# Shaping a minibinder against a Pseudomonas response regulator

A valine near the start of a helix offers its greasy side chain to any protein approaching this site. The helix continues as a largely hydrophobic stripe, and beside it lies a loop bearing two lysines. The target is a DNA-binding response regulator from Pseudomonas, and the binder is a helical protein of 63 residues.

Target sequence: MQESGAVMAPVPFVMTWGIVLKDVLIVDDHPVIRGALRLICQNEAFTHIRDAGGTADARALIKECAPDLVILDLVMNGFDGLDLLVWIMAQFPECSVLVFTSQDAQHFCNRCISAGARGFVTKKSDLKELTKAIQALKSGYAYFPQMSVRLDFQQRSEQQALESLSARELSILRMLAMGMRGKDIAESLFLSPKTVSTYKTRLLEKLGLKSLVGLSEFAKRNHL

Starting binder: QSFEIIFRLIAQFLHLLGPEERKNLTEDQKSVFRQFFKEFKKENGGKDSSNISFDEFIELISQ

The predicted pose of the binder on its target:
């Protein structure tokens, strides 16, 4: 598909080649966020805009027609968005992924970079950062925040522990912070209650904590 | 986590959109924003039976 609106100036390099992303998929479980992102993408000259409220629907849409860009929230039914990011990059490596999430960059940005994401914007920042990120990706650049780490030793140790957790472990940890009981966590993740109990024990060991209250407080102070 | 973060983003978005672009929103698009505001008021102890027009919502966030 050729952009008919391209204007050729006598510039040796890039003007006609800078528009490489035309098909976008928005994946976020908040309908109002999907609505706003669709309008932002319309203003950024995407010609085909799709959205999904969950990872199962997102996978189906990507298989039907691989988008050029996925704008992706990490938190959907726990951290299903992390698993989706990994799956996209393994199955559709030409796809660009821009993470747009309420999660802190200092805890998740490196993990997303390692998985192959092309950008990361937190929902806590000014909205103009998102439009800058979209524009950078359209120009062939990555967009990641500058992370100034001014943590004491304990905070660095907790960050390292979080980076060692699987998406499933992170999901259970977040659900505990939300006050969910093990039975309800098991139902939400399609696990047995015994399996959830095993994950709780593993989390206590990995995080060096002694109680469920400790797990919940750990998750809350790390903004999960 | 949390309606406050999402509310701030949506307010920023609608504020940036401007009056002409707001006129061009479809009723389906406006309905999504109205439904969010209704749920936001309910979660913050407000009256959930309050009907609010899209224009009234825009006025509230523009202050």
């Amino acid at each position: 598909m050729q952009e008919s609106g391209a204007v050729m100036a006598p510039v040796p390099f890039v003007m006609t080649w800078g528009i490489v992303l035309k098909d976008v998929l928005i994946v976020d479980d908040h309908p109002v966020i999907r609505g706003a992102l669709r309008l932002i993408c319309q203003n950024e000259a995407f010609t085909h805009i799709r959205d999904a409220g969950g990872t199962a629907d997102a996978r189906a849409l990507i298989k039907e027609c691989a988008p050029d860009l996925v704008i992706l929230d990490l938190v959907m039914n726990g951290f299903d968005g992390l698993d989706l990011l990994v799956w996209i990059m393994a199955q559709f490596p030409e796809c660009s992924v821009l993470v747009f999430t309420s999660q802190d960059a200092q805890h998740f940005c490196n993990r997303c970079i390692s998985a192959g994401a092309r950008g990361f914007v937190t929902k806590k920042s000014d909205l103009k950062e998102l439009t800058k990120a979209i524009q950078a990706l359209k120009s062939g650049y990555a967009y990641f925040p500058q992370m100034s780490v001014r943590l004491d030793f304990q905070q660095r140790s907790e960050q390292q522990a979080l980076e060692s957790l699987s998406a499933r472990e992170l999901s259970i940890l977040r659900m505990l912070a939300m006050g969910m009981r093990g039975k309800d966590i098991a139902e939400s993740l399609f696990l047995s209650p015994k399996t959830v109990s095993t994950y709780k024990t593993r989390l206590l060991e990995k995080l060096g904590l002694k109680s469920l209250v400790g797990l919940s407080e750990f998750a809350k102070r790390n903004h999960l | 986590q949390s309606f406050e973060i999402i509310f701030r983003l949506i307010a920023q978005f609608l504020h940036l959109l401007g009056p002409e672009e707001r006129k061009n929103l479809t009723e389906d698009q406006k309905s999504v924003f109205r439904q969010f505001f209704k749920e936001f008021k309910k979660e913050n102890g407000g009256k959930d039976s309050s009907n609010i027009s899209f224009d009234e919502f825009i006025e509230l966030i523009s202050q």

All structures and binding changes described here are a computational model's predictions, not observations.

The valine is target V32, and its helix also carries I33, A36, L39 and I40. The binder's first helix reaches across this stripe to the target's K123 loop and L127, while its third helix rests against target V32 and L39. Each trial makes one or two replacements in the baseline, the best design so far.

## The two helices over the hydrophobic stripe

What happens when the binder's third helix takes F to S at position 33? Predicted affinity decreases. The phenylalanine lies against target V32 and L39, whereas the serine variant cannot be placed on the target with confidence. A small polar side chain probably leaves that greasy surface uncovered and may also weaken the binder's own core.

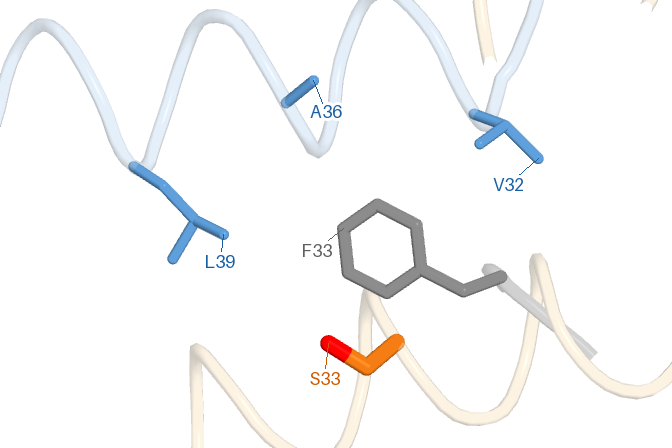
F to S at binder position 33 beside target V32, A36 and L39, with the old side chain gray, the new one orange and target residues blue. In every panel, a dashed line is a polar contact in that particular model; the text goes by what most predictions agree on, which may be fewer bonds.

How does the first helix respond to I to M at position 6 together with L to A at position 16? Predicted affinity increases, and this design becomes the baseline. Binder M6 keeps the isoleucine's contacts with target H30 and I33 and adds target V32, perhaps because methionine is longer and more flexible. Binder L16 only grazes target L127, and the alanine makes no lasting contact. The binder also shifts, so that its D28 hydrogen-bonds to target Q42 and its F13 leaves target A36. Neither replacement can take the credit alone.

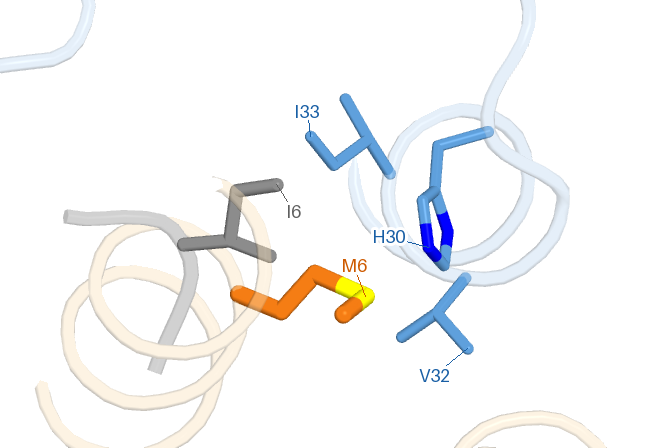
I to M at binder position 6, with target H30, V32 and I33.

What about Q to P at position 35, in the third helix? Predicted affinity decreases sharply. The glutamine rests on target V32, but the proline finds no stable partner, and the bond from binder D28 to target Q42 disappears. Proline lacks the backbone hydrogen that a helix needs, so it plausibly distorts this part of the binder.

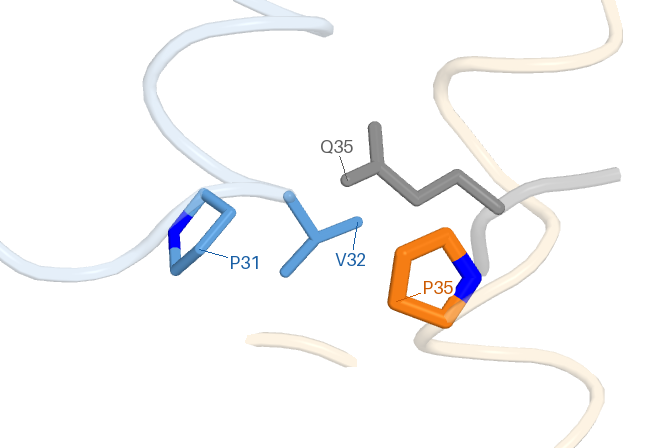
Q to P at binder position 35, with target P31 and V32.

Suppose the binder takes Q to L at position 12 and V to W at position 32? The variant is far inferior by the score, and its placement is uncertain. In the baseline, binder Q12 hydrogen-bonds to the backbone of target L127, which a leucine side chain cannot do. Binder V32 sits against target G35 and L39, where tryptophan may be too bulky. Either change could be responsible.

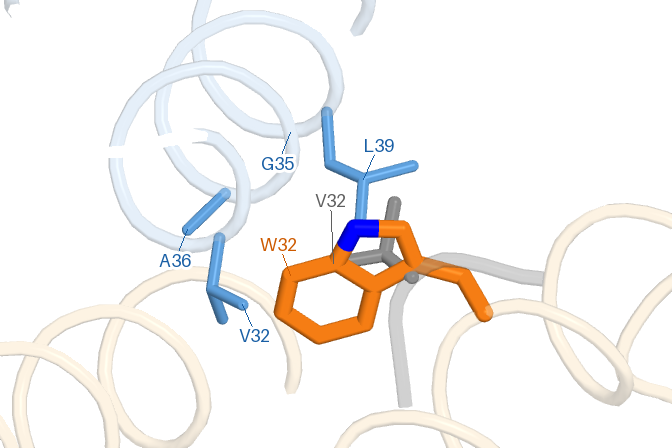
V to W at binder position 32, with target V32, G35, A36 and L39.

What follows from M to T at position 6 with G to K at position 45? Predicted affinity is essentially unchanged, so the baseline stands. Threonine touches the same target residues as methionine: H30, V32 and I33. Position 45, in a binder loop, has no regular contact with the target either way. Binder E39 gains a hydrogen bond to target H30, without a net benefit.

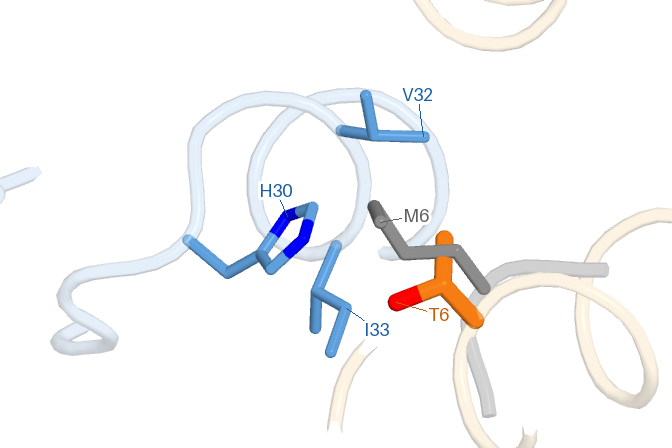
M to T at binder position 6, with target H30, V32 and I33.

And if the pair is M to F at position 6 and V to A at position 32? Predicted affinity decreases greatly, and no reliable binding arrangement emerges. A rigid ring may fit poorly where methionine lies across target H30, V32 and I33. Alanine, meanwhile, offers less surface to target G35 and L39 than valine does. The two effects cannot be separated.

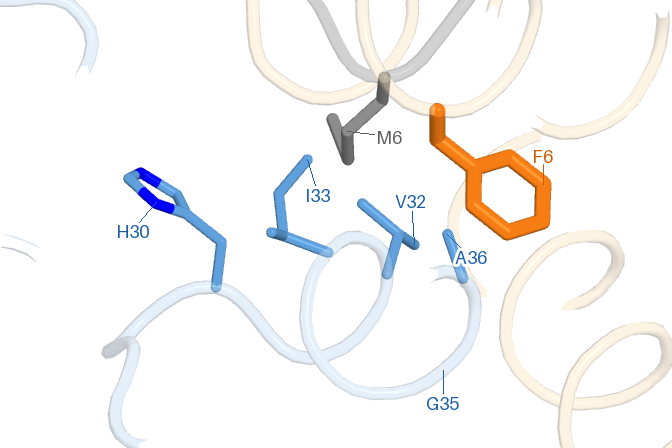
M to F at binder position 6, with target H30, V32, I33, G35 and A36.

## The first helix and the lysine loop

How does the binder fare with I to H at position 5 and R to Y at position 8? It is markedly inferior by the score, with no dependable docking position. Binder I5 leans on target K123, while R8 lies along target K124 and hydrogen-bonds to its backbone. Arginine is well suited to reaching backbone oxygens in a loop, and two stiffer ring side chains probably cannot reproduce this fit.

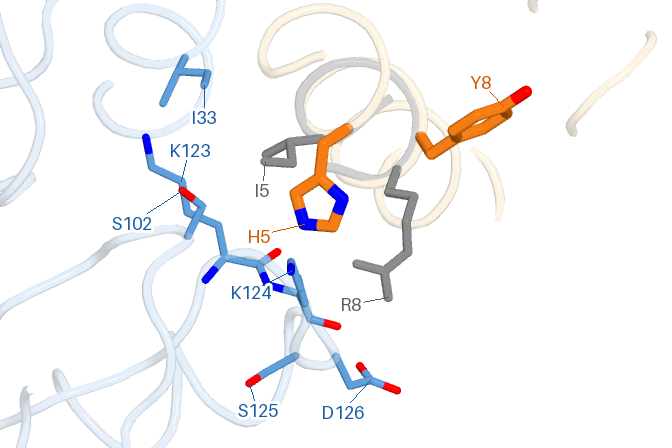
I to H at binder position 5 and R to Y at position 8, with the variant laid onto the earlier design's pose near target I33, S102 and K123 to D126.

What comes of L to Y at position 9 combined with I to T at position 10? Predicted affinity decreases steeply, and the model cannot settle on a complex. In the baseline, binder L9 meets target A36 and binder I10 meets target V32. Both replacements bring a hydroxyl to a hydrophobic contact, and tyrosine adds bulk, so either may spoil the packing.

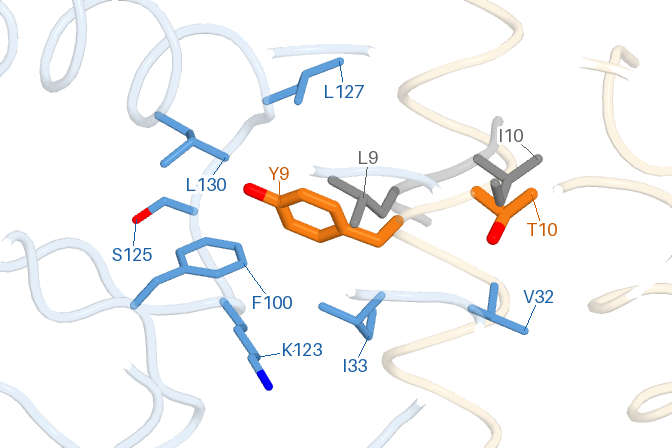
L to Y at binder position 9 and I to T at position 10, with target V32, I33, F100, K123 and L127.

Now what of R to Q at position 8 with Q to L at position 12? Predicted affinity decreases. Both new side chains touch target L127, and the leucine also reaches target K128. However, the hydrogen bonds to the backbone of target K124 and L127 are gone, as is the one from binder D28 to target Q42. Added packing apparently does not make up for these polar links.

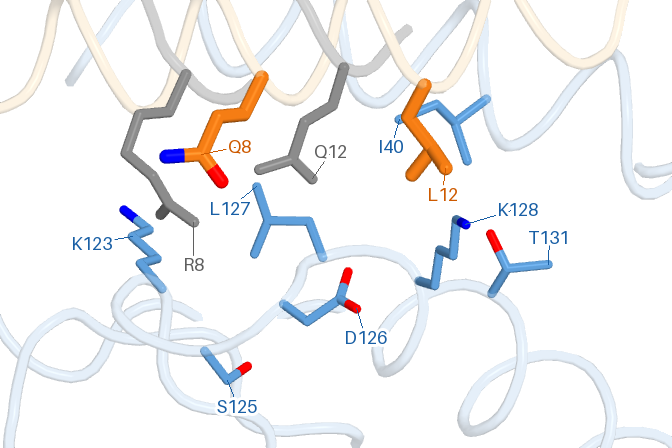
R to Q at binder position 8 and Q to L at position 12, with target K123, S125, D126, L127 and K128.

What if L to Y at position 9 is paired instead with F to W at position 36? The design is much inferior by the score and has no trustworthy placement. The replacements enlarge side chains that contact target A36 and V32, respectively, so crowding is a reasonable guess. Tyrosine at position 9 is common to two poor variants, which casts suspicion on it without isolating it.

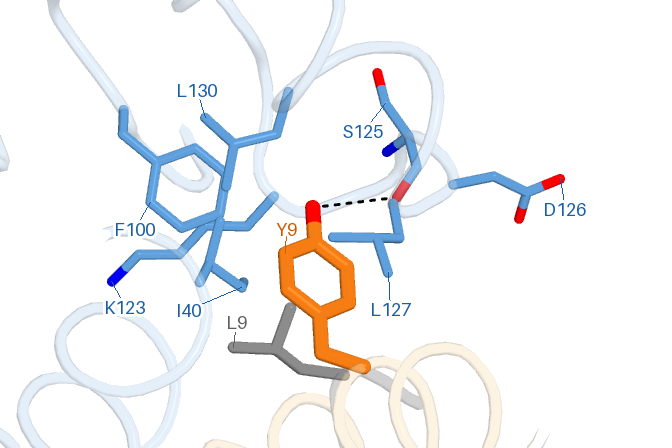
L to Y at binder position 9, with target I40, F100, K123, L127 and L130.

## Along the first helix, between target H30 and L127

What does S to R at position 2 do on its own? Predicted affinity stays about level, and the baseline is kept. The serine only brushes target H30, while the arginine packs against it and forms a salt bridge with target D29. An exposed ion pair competes with water, which may explain why it brings no clear gain.

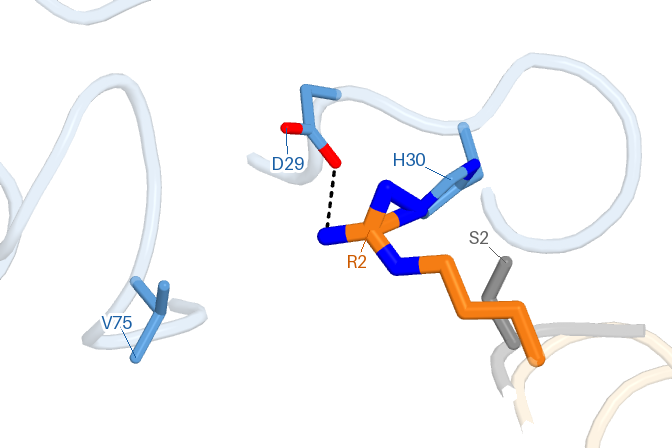
S to R at binder position 2, with target D29, H30 and V75.

Farther along the helix, what is the effect of F to L at position 13? Predicted affinity increases greatly, making this the new baseline. The phenylalanine touches target L39 and I40, whereas the leucine nestles among target A36, I40 and L127. The smaller, branched side chain seems to fit better between the target's helix and L127. Binder R8 also gains a hydrogen bond to the backbone of target S125. As the only replacement here, leucine earns the credit.

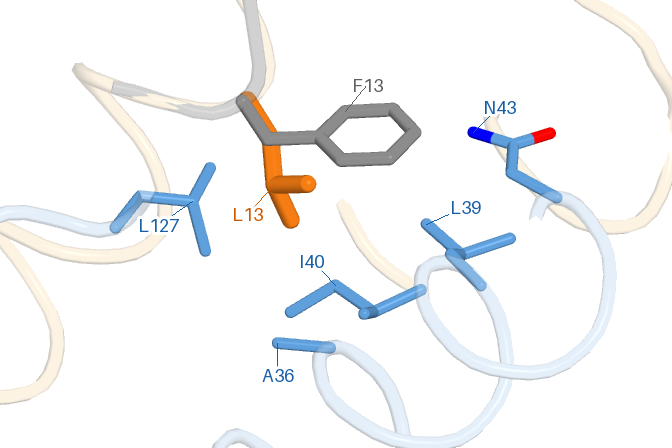
F to L at binder position 13, with target A36, L39, I40, N43 and L127.

With L13 in place, how does S to R at position 2 turn out? Predicted affinity decreases sharply. Like the serine, the arginine merely skims target H30, and no salt bridge forms. The binder shifts, separating its M6 from target V32, its L9 from target A36 and its D28 from target Q42. The contacts do not reveal why arginine causes this, but its effect evidently depends on the rest of the binder.

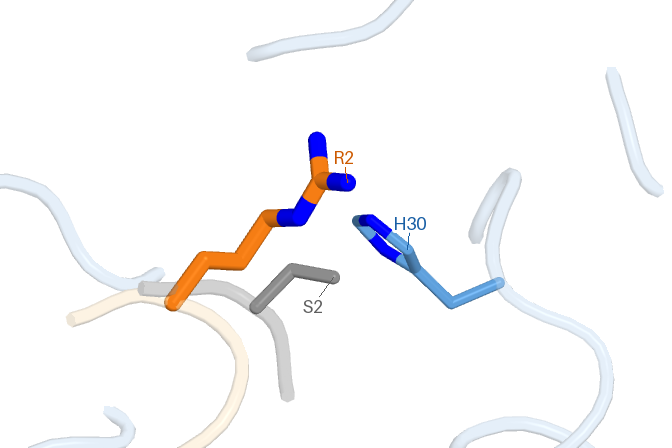
S to R at binder position 2, with target H30.

What happens when S to R at position 2 comes with E to Q at position 21? The result is far inferior by the score. Binder Q21, in the second helix, hydrogen-bonds to target N43, where the glutamate has no consistent contact. But R2 makes no stable contact, and the binder again moves, losing its contacts with target A36 through L9 and with target Q42 through D28. The new bond does not rescue the arginine variant.

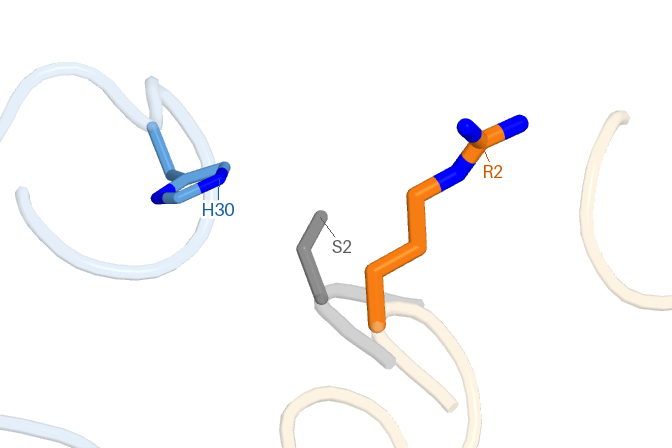
S to R at binder position 2, with target H30.

How about S to R at position 2 alongside M to T at position 6? Predicted affinity decreases by a wide margin. Binder R2 forms the salt bridge with target D29, and T6 hydrogen-bonds to target H30 while keeping methionine's contacts with target V32 and I33. Elsewhere, binder R8 loses its bond to the backbone of target K123, and L13 slips off target I40. These losses may outweigh the polar gains.

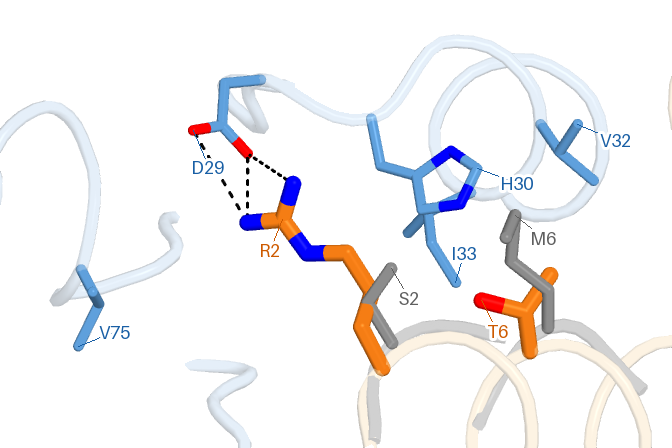
S to R at binder position 2 and M to T at position 6, with target D29, H30, V32, I33 and V75.

What results from M to T at position 6 with Q to E at position 35? The design is greatly inferior by the score. Threonine still touches target V32 and I33, but glutamate gives up the glutamine's contacts with target P31 and V32. Binder L13 loses target I40 and binder D28 loses target Q42, although binder Q1 gains hydrogen bonds. A charge may suit that nonpolar patch poorly, but the threonine could share the blame.

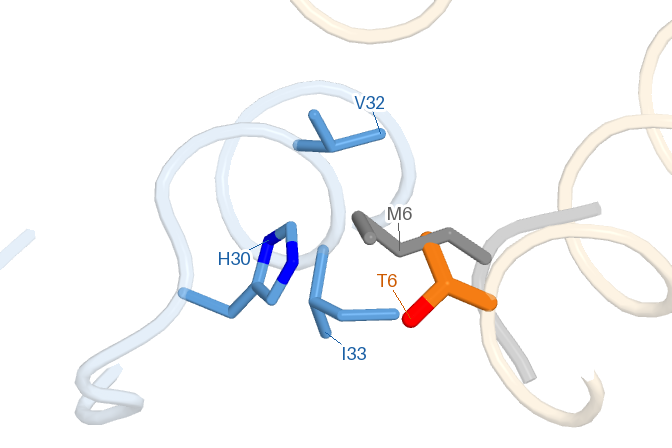
M to T at binder position 6, with target H30, V32 and I33.

## The whole interface

The best design carries I to M at position 6, F to L at position 13 and L to A at position 16. Its predicted affinity is far above that of the starting binder, and its interface is modelled with confidence.

Final binder: QSFEIMFRLIAQLLHALGPEERKNLTEDQKSVFRQFFKEFKKENGGKDSSNISFDEFIELISQ

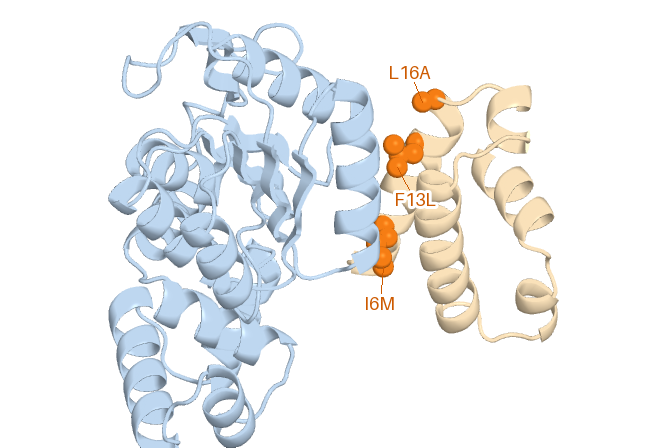
The final complex, with the target pale blue, the binder pale orange and side chains that differ from the start as orange spheres.

The predictions favor moderately sized hydrophobic side chains over the target's stripe. The clearest case is leucine at binder position 13, between target A36, I40 and L127. Binder M6, L9, I10, V32 and F36 cover the rest of the stripe, supported by neutral glutamines at positions 29 and 35, and phenylalanine is preferred to serine at position 33. Around this center, the favored design rests I5 on target K123, uses R8 and Q12 to hydrogen-bond to the target backbone from K123 to L127, and links D28 to target Q42.

The predictions argue against proline at binder position 35 and, once L13 is present, arginine at position 2. Less firmly, because the evidence comes from paired replacements, they discourage larger rings at positions 6, 9, 32 and 36, a negative charge at position 35, and giving up R8 or Q12. New polar contacts at the rim bring no predicted gain in these trials, so the fit at the center comes first.